The target is the GST C-terminal domain of glutathione S-transferase omega-like 2 from Schizosaccharomyces pombe.

Target sequence: PSSLRTKIDELNDYFYDTVNNGVYKTGFATTAEAYEKNVRVVFQGLDRLEQVLKESKGPFLLGDHLTETDVRLYTTIVRFDPVYVQHFKCNIGTIRHNYPHINQWLKRLYWKHPAFHETTDFKHIKCHY

Starting nanobody, numbered sequentially: QVQLVESGGGLVQAGGSLRLSCAVSGRTSSIFIMGWFRQAPGKEREFVAGILAEIGGSYVADSAKGRFTISRDNAKNSVYLQMDSLKPEDTALYYCAAKAKDSSIPGFTPEAVNYWGQGTQVTVSS

Structure prediction before any mutation:
């Protein structure tokens, strides 16, 4: 049904705007006011993502099926603690300490799905330490 | 210990194109963000575009979106600003800028920038 697809698309756009692009809006903010607004929006997005994963009926964001939404979010979340917290100052909290369902989801994708494990470039992530 | 040298500025007709280059030397591994700011006479220095030095994500100011593209060539230690569809209001002194990995200042404001070039003039005539 078109209404269900519209709701799914709204959720995908929400996470793109708040999380995937939100870390860039925070890191490239040109005023203190913009930084403070943008960093709060990122964590509002993470709060909602945490709740969606807590309520999911399966191992993925939308249940038992891996979708493009999981893939897109993975690319930002895998970098969040080592890159965006430290260097973009997206630092109200961390995935590891403040978002247990996101953290479990990240670990499942990295360790149990070879496509994610094989495409994660920890060398580049570690170079930011 | 990082040095930034801009080139490619000049006089161009409205609707034209220019490509600015920024050569980067010194301790380039210490750089987190490279980018471009501009300053028109009587105005404050404003952000134009930025790029993450190693992983390549970029961000372009709303005033330049769709017209300007930032890119990098790590082999040449260079960052480029391709400027298309130029308008007279793009007339400004354009500065290459770099932010270090160990900076504690959030964002990419002039205050957060650790290294500046000397600037290259872009003049767009009607």
């Amino acid at each position: 049904p078109s209404s269900l697809r519209t709701k799914i698309d709204e959720l995908n756009d929400y996470f793109y705007d708040t999380v995937n692009n939100g870390v860039y809006k925070t890191g490239f903010a040109t005023t203190a006011e913009a930084y403070e607004k943008n960093v709060r929006v990122v964590f509002q997005g993470l709060d909602r993502l945490e709740q969606v994963l807590k309520e999911s009926k399966g191992p993925f964001l939308l249940g038992d099926h891996l979708t493009e939404t999981d893939v897109r979010l993975y690319t930002t979340i895998v970098r969040f603690d080592p890159v965006y917290v430290q260097h973009f100052k997206c630092n109200i909290g961390t995935i590891r300490h403040n978002y247990p369902h996101i953290n479990q989801w990240l670990k499942r994708l990295y360790w149990k799905h070879p496509a994610f494990h094989e495409t994660t470039d920890f060398k580049h992530i570690k170079c930011h330490y | 210990q990082v040095q930034l040298v801009e080139s490619g500025g000049g006089l161009v007709q409205a609707g034209g194109s220019l490509r600015l280059s920024c050569a980067v030397s010194g301790r380039t591994s210490s750089i987190f963000i490279m980018g471009w700011f501009r300053q028109a006479p009587g105005k404050e220095r404003e952000f134009v575009a930025g790029i993450l030095a190693e992983i390549g994500g970029s961000y372009v100011a709303d005033s330049a979106k769709g017209r300007f593209t930032i890119s990098r060539d790590n082999a040449k230690n260079s960052v480029y600003l391709q400027m298309d569809s130029l308008k007279p209001e793009d007339t400004a002194l354009y500065y290459c800028a770099a932010k270090a990995k160990d900076s504690s200042i959030p964002g990419f404001t002039p205050e957060a920038v650790n290294y500046w070039g000397q600037g290259t003039q872009v003049t767009v005539s009607s």

Every structure and binding effect here is computed rather than measured.

## Design 1

We begin with Leu52Trp + Ser103Arg. The binder's Leu52, in CDR2, rests against target Tyr24 and Phe88, while Ser103, in CDR3, makes a backbone hydrogen bond to target Lys89. With both swaps applied, predicted binding is reduced, so we keep the starting sequence as the working design. No reliable pose emerges. Tryptophan may be too bulky, or arginine repelled by Lys89, but we can't separate the effects.

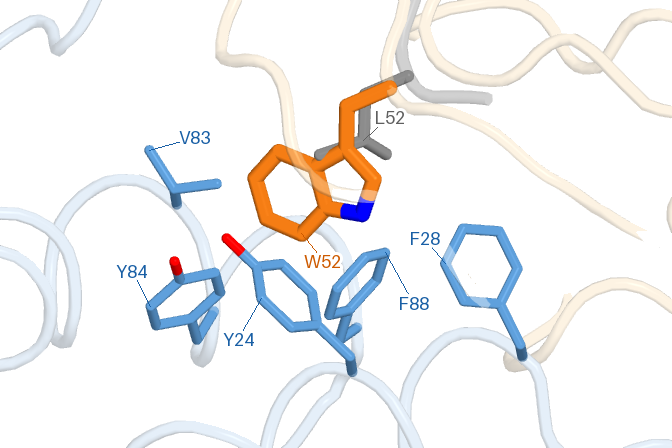
Leu52Trp near target Tyr24, Tyr84 and Phe88, with the old side chain gray, the new one orange and target residues blue. Dashes in these pictures mark polar contacts in a single prediction; the text counts only contacts that most of the models share.

## Design 2

Next is Gly57Glu, where CDR2 just grazes target Tyr24. As a result of this swap, predicted affinity drops, and we discard it. The pose is uncertain; perhaps this spot needs glycine's small size or flexibility.

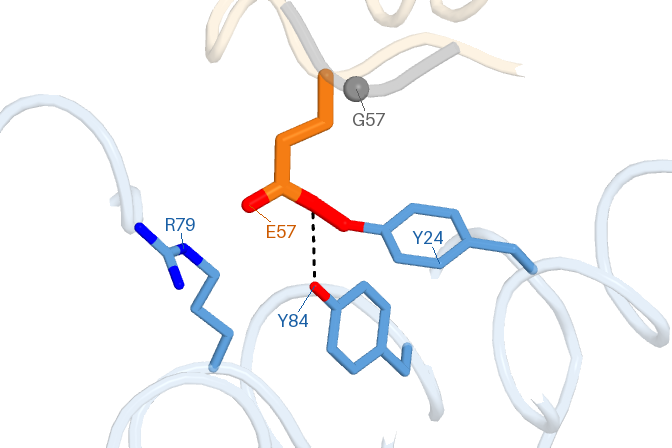
Gly57Glu with target Tyr24, Arg79 and Tyr84.

## Design 3

Pro106Leu replaces a CDR3 proline lying against target Tyr35 and Lys89. Compared with the working design, it produces looser predicted binding and is set aside. The binder can't be placed confidently, possibly because proline's ring was holding the loop in shape.

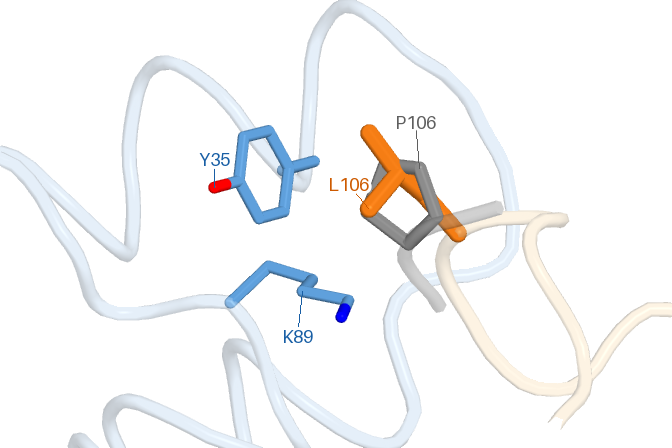
Pro106Leu beside target Tyr35 and Lys89.

## Design 4

Pro110Leu changes another CDR3 proline, one without lasting target contact. If this swap were made, binding would probably improve, so it enters the working design. Leu110 doesn't engage the target either, but binder Thr109 now reaches target Thr31, and Glu54 gains a backbone hydrogen bond to target Tyr129. The benefit looks indirect, perhaps from letting the loop resettle.

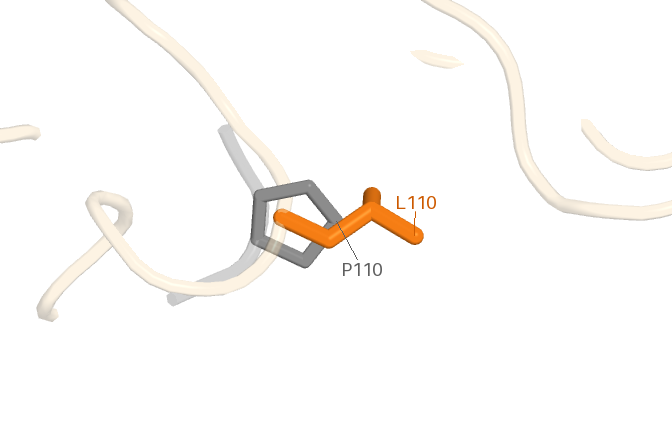
Pro110Leu, with no target residue close enough to draw.

## Design 5

Now consider Ile33Arg + Glu54Ile. In CDR1, Ile33 contacts target Phe28; in CDR2, Glu54 leans on and hydrogen-bonds to target His128 and Tyr129. With these swaps, predicted binding is sharply reduced, and neither is kept. There is no dependable pose. Putting charge into a hydrophobic contact could be responsible, as could removing a polar partner.

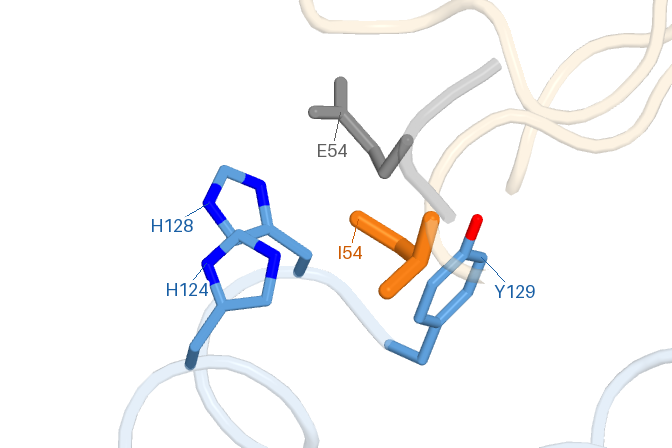
Glu54Ile near target His124, His128 and Tyr129, with the variant laid onto the earlier design's pose.

## Design 6

Thr109Ser removes a methyl group from a CDR3 residue touching target Thr30 and Thr31. As a result, predicted affinity rises, and we carry the serine forward. It touches only Thr30. Meanwhile, binder Lys101 gains contact with target Tyr129, and Ile55 loses a backbone hydrogen bond to that tyrosine. This exchange doesn't clearly explain the gain.

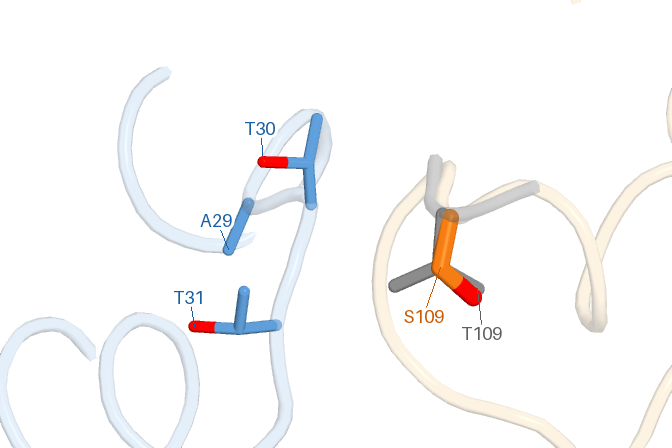
Thr109Ser alongside target Ala29, Thr30 and Thr31.

## Design 7

Pro106Ile returns us to the proline against target Tyr35 and Lys89. Relative to the working design, it gives looser predicted binding, so proline stays. Isoleucine keeps those contacts, and binder Tyr59 picks up target Asn21. But the backbone hydrogen bonds from Lys101 to target His87 and Ser103 to target Lys89 disappear, along with Lys101's contact with target Tyr129. Together with the leucine result, this suggests that proline organizes the loop.

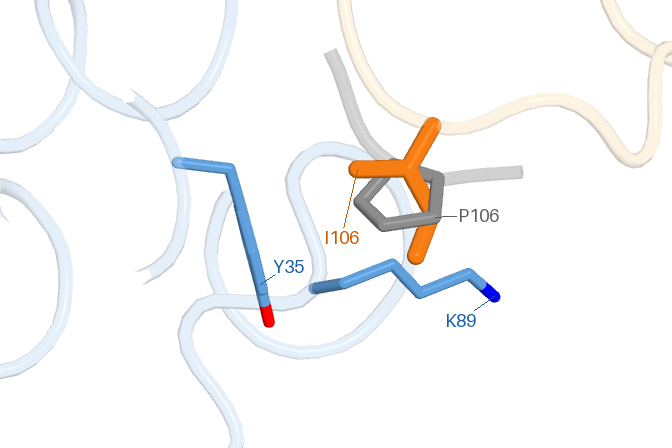
Pro106Ile beside target Tyr35 and Lys89.

## Design 8

Tyr59Leu replaces a CDR2 ring spanning target Lys25 and Phe28. Were this swap made, binding would probably be compromised, and we leave it out. Leucine reaches only Phe28, and binder Lys101 and Ser103 lose the same interactions as in the previous design. Tyrosine's broad face may steady the whole binder against this target helix.

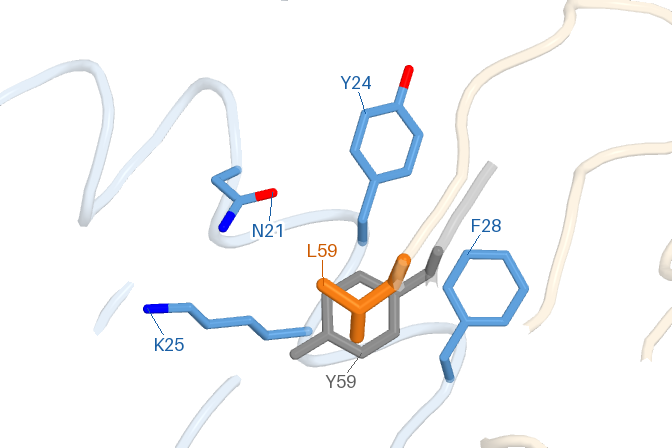
Tyr59Leu with target Asn21, Tyr24, Lys25 and Phe28.

## Design 9

Glu54Asp shortens the CDR2 acid that contacts target His128 and Tyr129, with a backbone hydrogen bond to the latter. With it applied, predicted binding is about the same, so the working design keeps glutamate. Aspartate touches both residues without the hydrogen bond, which suggests that bond contributes little.

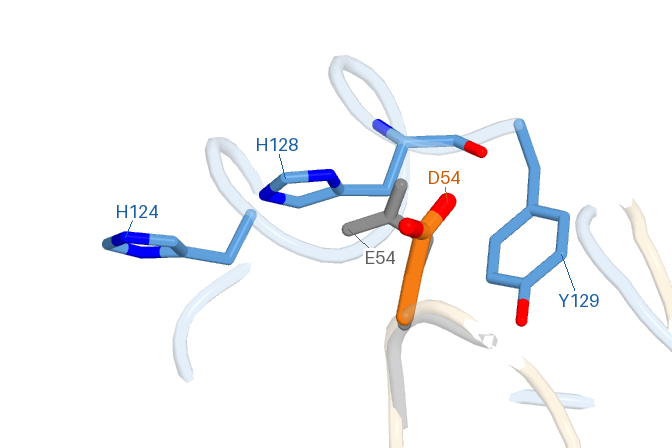
Glu54Asp near target His124, His128 and Tyr129.

## Design 10

Gly50His adds a ring where CDR2 only brushes target Phe28. As a result, much predicted affinity is lost, and glycine stays. No convincing pose is found. Histidine probably crowds the space that Phe28 occupies among the binder's side chains.

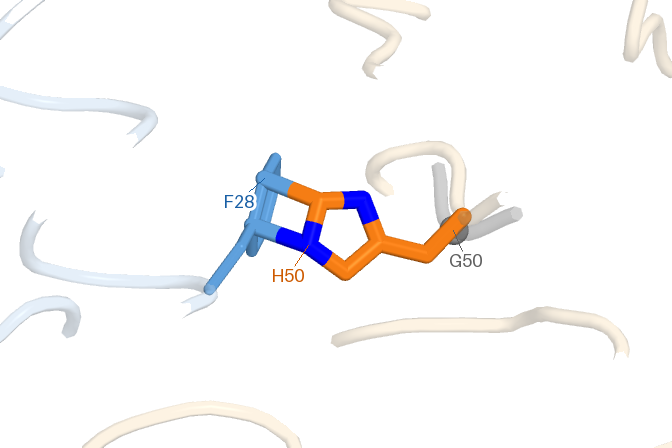
Gly50His next to target Phe28.

## Design 11

Ser29Phe alters a CDR1 position with no persistent target contact. Compared with the working design, it produces far tighter predicted binding, and we adopt it. Phe29 also stays off the target, while binder Phe32 actually gives up target His87, Phe88 and Tyr129. The contacts don't explain the gain, though the new ring might pack within the nanobody and reshape CDR1.

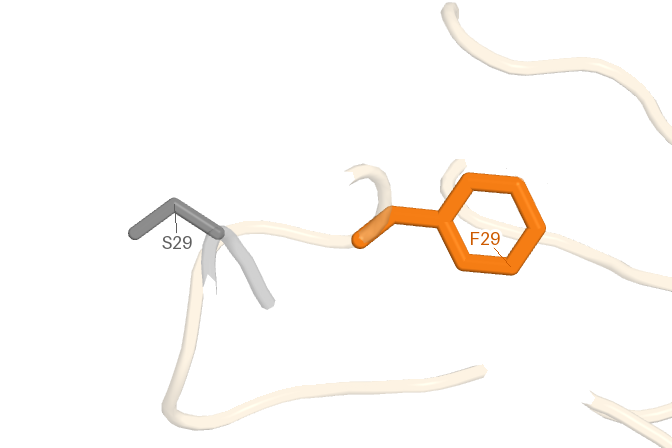
Ser29Phe, with the old binder laid onto the new pose and no target residue close enough to draw.

## Design 12

Ala53Val + Ala100Leu enlarges alanines in CDR2 and CDR3, neither in steady contact with the target. If both swaps were made, binding would probably improve, so both join the working design. Neither new side chain engages the target, but binder Ile55 now meets target Tyr84. Firmer loop packing is plausible, although we can't credit either swap individually.

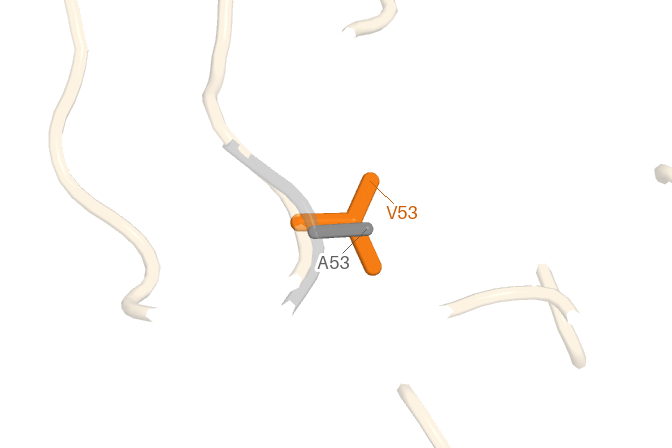
Ala53Val, with no target residue near enough to show.

## Design 13

Ile51Leu changes the branching of a CDR2 residue that skims target Phe28. With it applied, binding is presumably maintained, and we stay with isoleucine. Leucine makes the same glancing contact. Binder Glu54 loses a hydrogen bond to target His124, apparently at little cost.

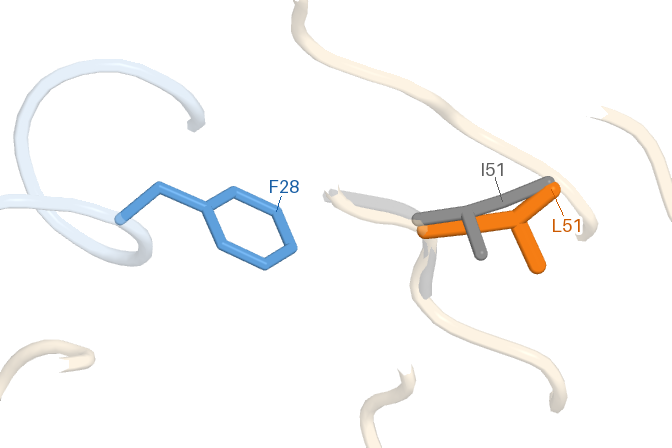
Ile51Leu near target Phe28.

## Design 14

Next comes Ile33Pro + Gly57Trp. The binder's Ile33 now bridges target Phe28 and Phe88, while Gly57 lies at the edge of target Tyr24. As a result of these swaps, predicted affinity falls steeply, and we drop both. The pose is unresolved. Proline could distort CDR1, and tryptophan may not fit where glutamate was also unfavorable.

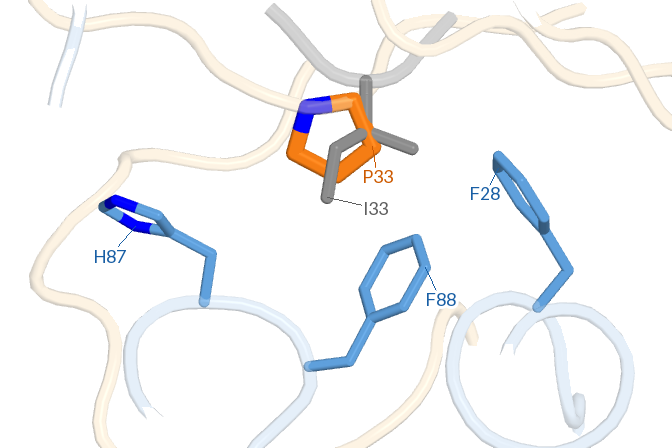
Ile33Pro with target Phe28, His87 and Phe88.

## Design 15

Ile33Gly, on its own, removes the binder side chain between target Phe28 and Phe88. Against the working design, it produces far looser predicted binding, so isoleucine stays. Gly33 has no stable target contact, Glu54 loses target His124, and Ile55 loses target Tyr84. Binder Phe32 returns to target His87, Phe88 and Tyr129 without making up the loss. Ile33 therefore looks like a hydrophobic anchor, consistent with both paired swaps involving it.

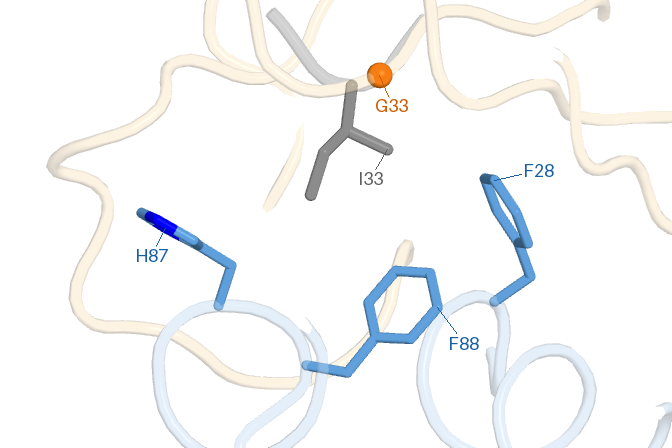
Ile33Gly with target Phe28, His87 and Phe88.

## Design 16

Leu52Gly strips away the CDR2 side chain resting on target Phe88. If it were made, binding would probably suffer, so we keep leucine. Glycine only grazes target Phe28 and Phe88, Ile55 leaves target Tyr84, and Lys101 loses its backbone hydrogen bond to target His87. Leucine seems to fill space that supports these surrounding contacts.

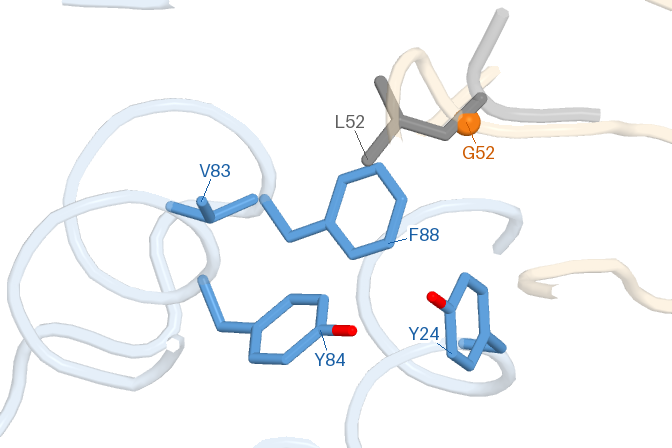
Leu52Gly among target Tyr24, Val83, Tyr84 and Phe88.

## What the target wants

The best overall is design 12, carrying Ser29Phe + Ala53Val + Ala100Leu + Thr109Ser + Pro110Leu. It has a confidently modelled interface and is predicted to bind far better than the starting nanobody.

Final sequence: QVQLVESGGGLVQAGGSLRLSCAVSGRTFSIFIMGWFRQAPGKEREFVAGILVEIGGSYVADSAKGRFTISRDNAKNSVYLQMDSLKPEDTALYYCAAKLKDSSIPGFSLEAVNYWGQGTQVTVSS

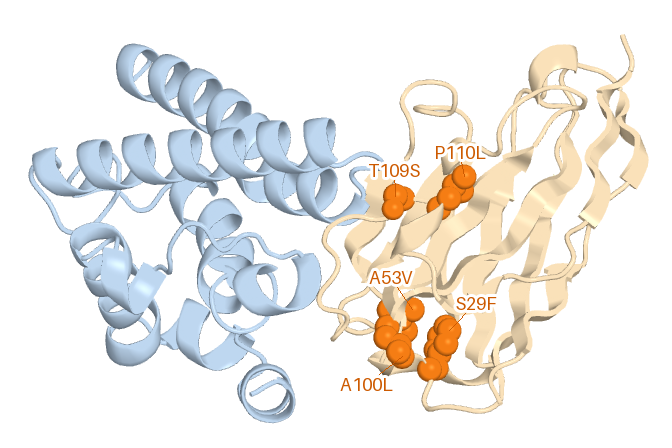
The final complex, with the target pale blue, the binder pale orange and side chains that differ from the start as orange spheres.

The predictions favor hydrophobic coverage of the target's Phe28 and Phe88. The binder's Ile33 bridges them, Leu52 covers Phe88, and framework Phe47 and CDR3 Phe108 flank Phe28. Binder Tyr59 supplies a broad ring across target Asn21, Tyr24, Lys25 and Phe28.

In CDR3, they favor Pro106 against target Tyr35 and Lys89, and a small serine at 109 against target Thr30. The loop should preserve backbone hydrogen bonds from Lys101, Ser103 and Phe108 to target His87, Lys89 and Ala29, respectively. Binder position 54 accepts either acid, at least in the background tested.

Away from direct contact, the predictions favor Phe29, Leu110 and the Val53 and Leu100 pair, possibly for shaping the binder's loops. They argue against replacing its glycines at 50 and 57 with larger residues, hollowing out positions 33 or 52, or trading Tyr59 or Pro106 for a branched aliphatic side chain.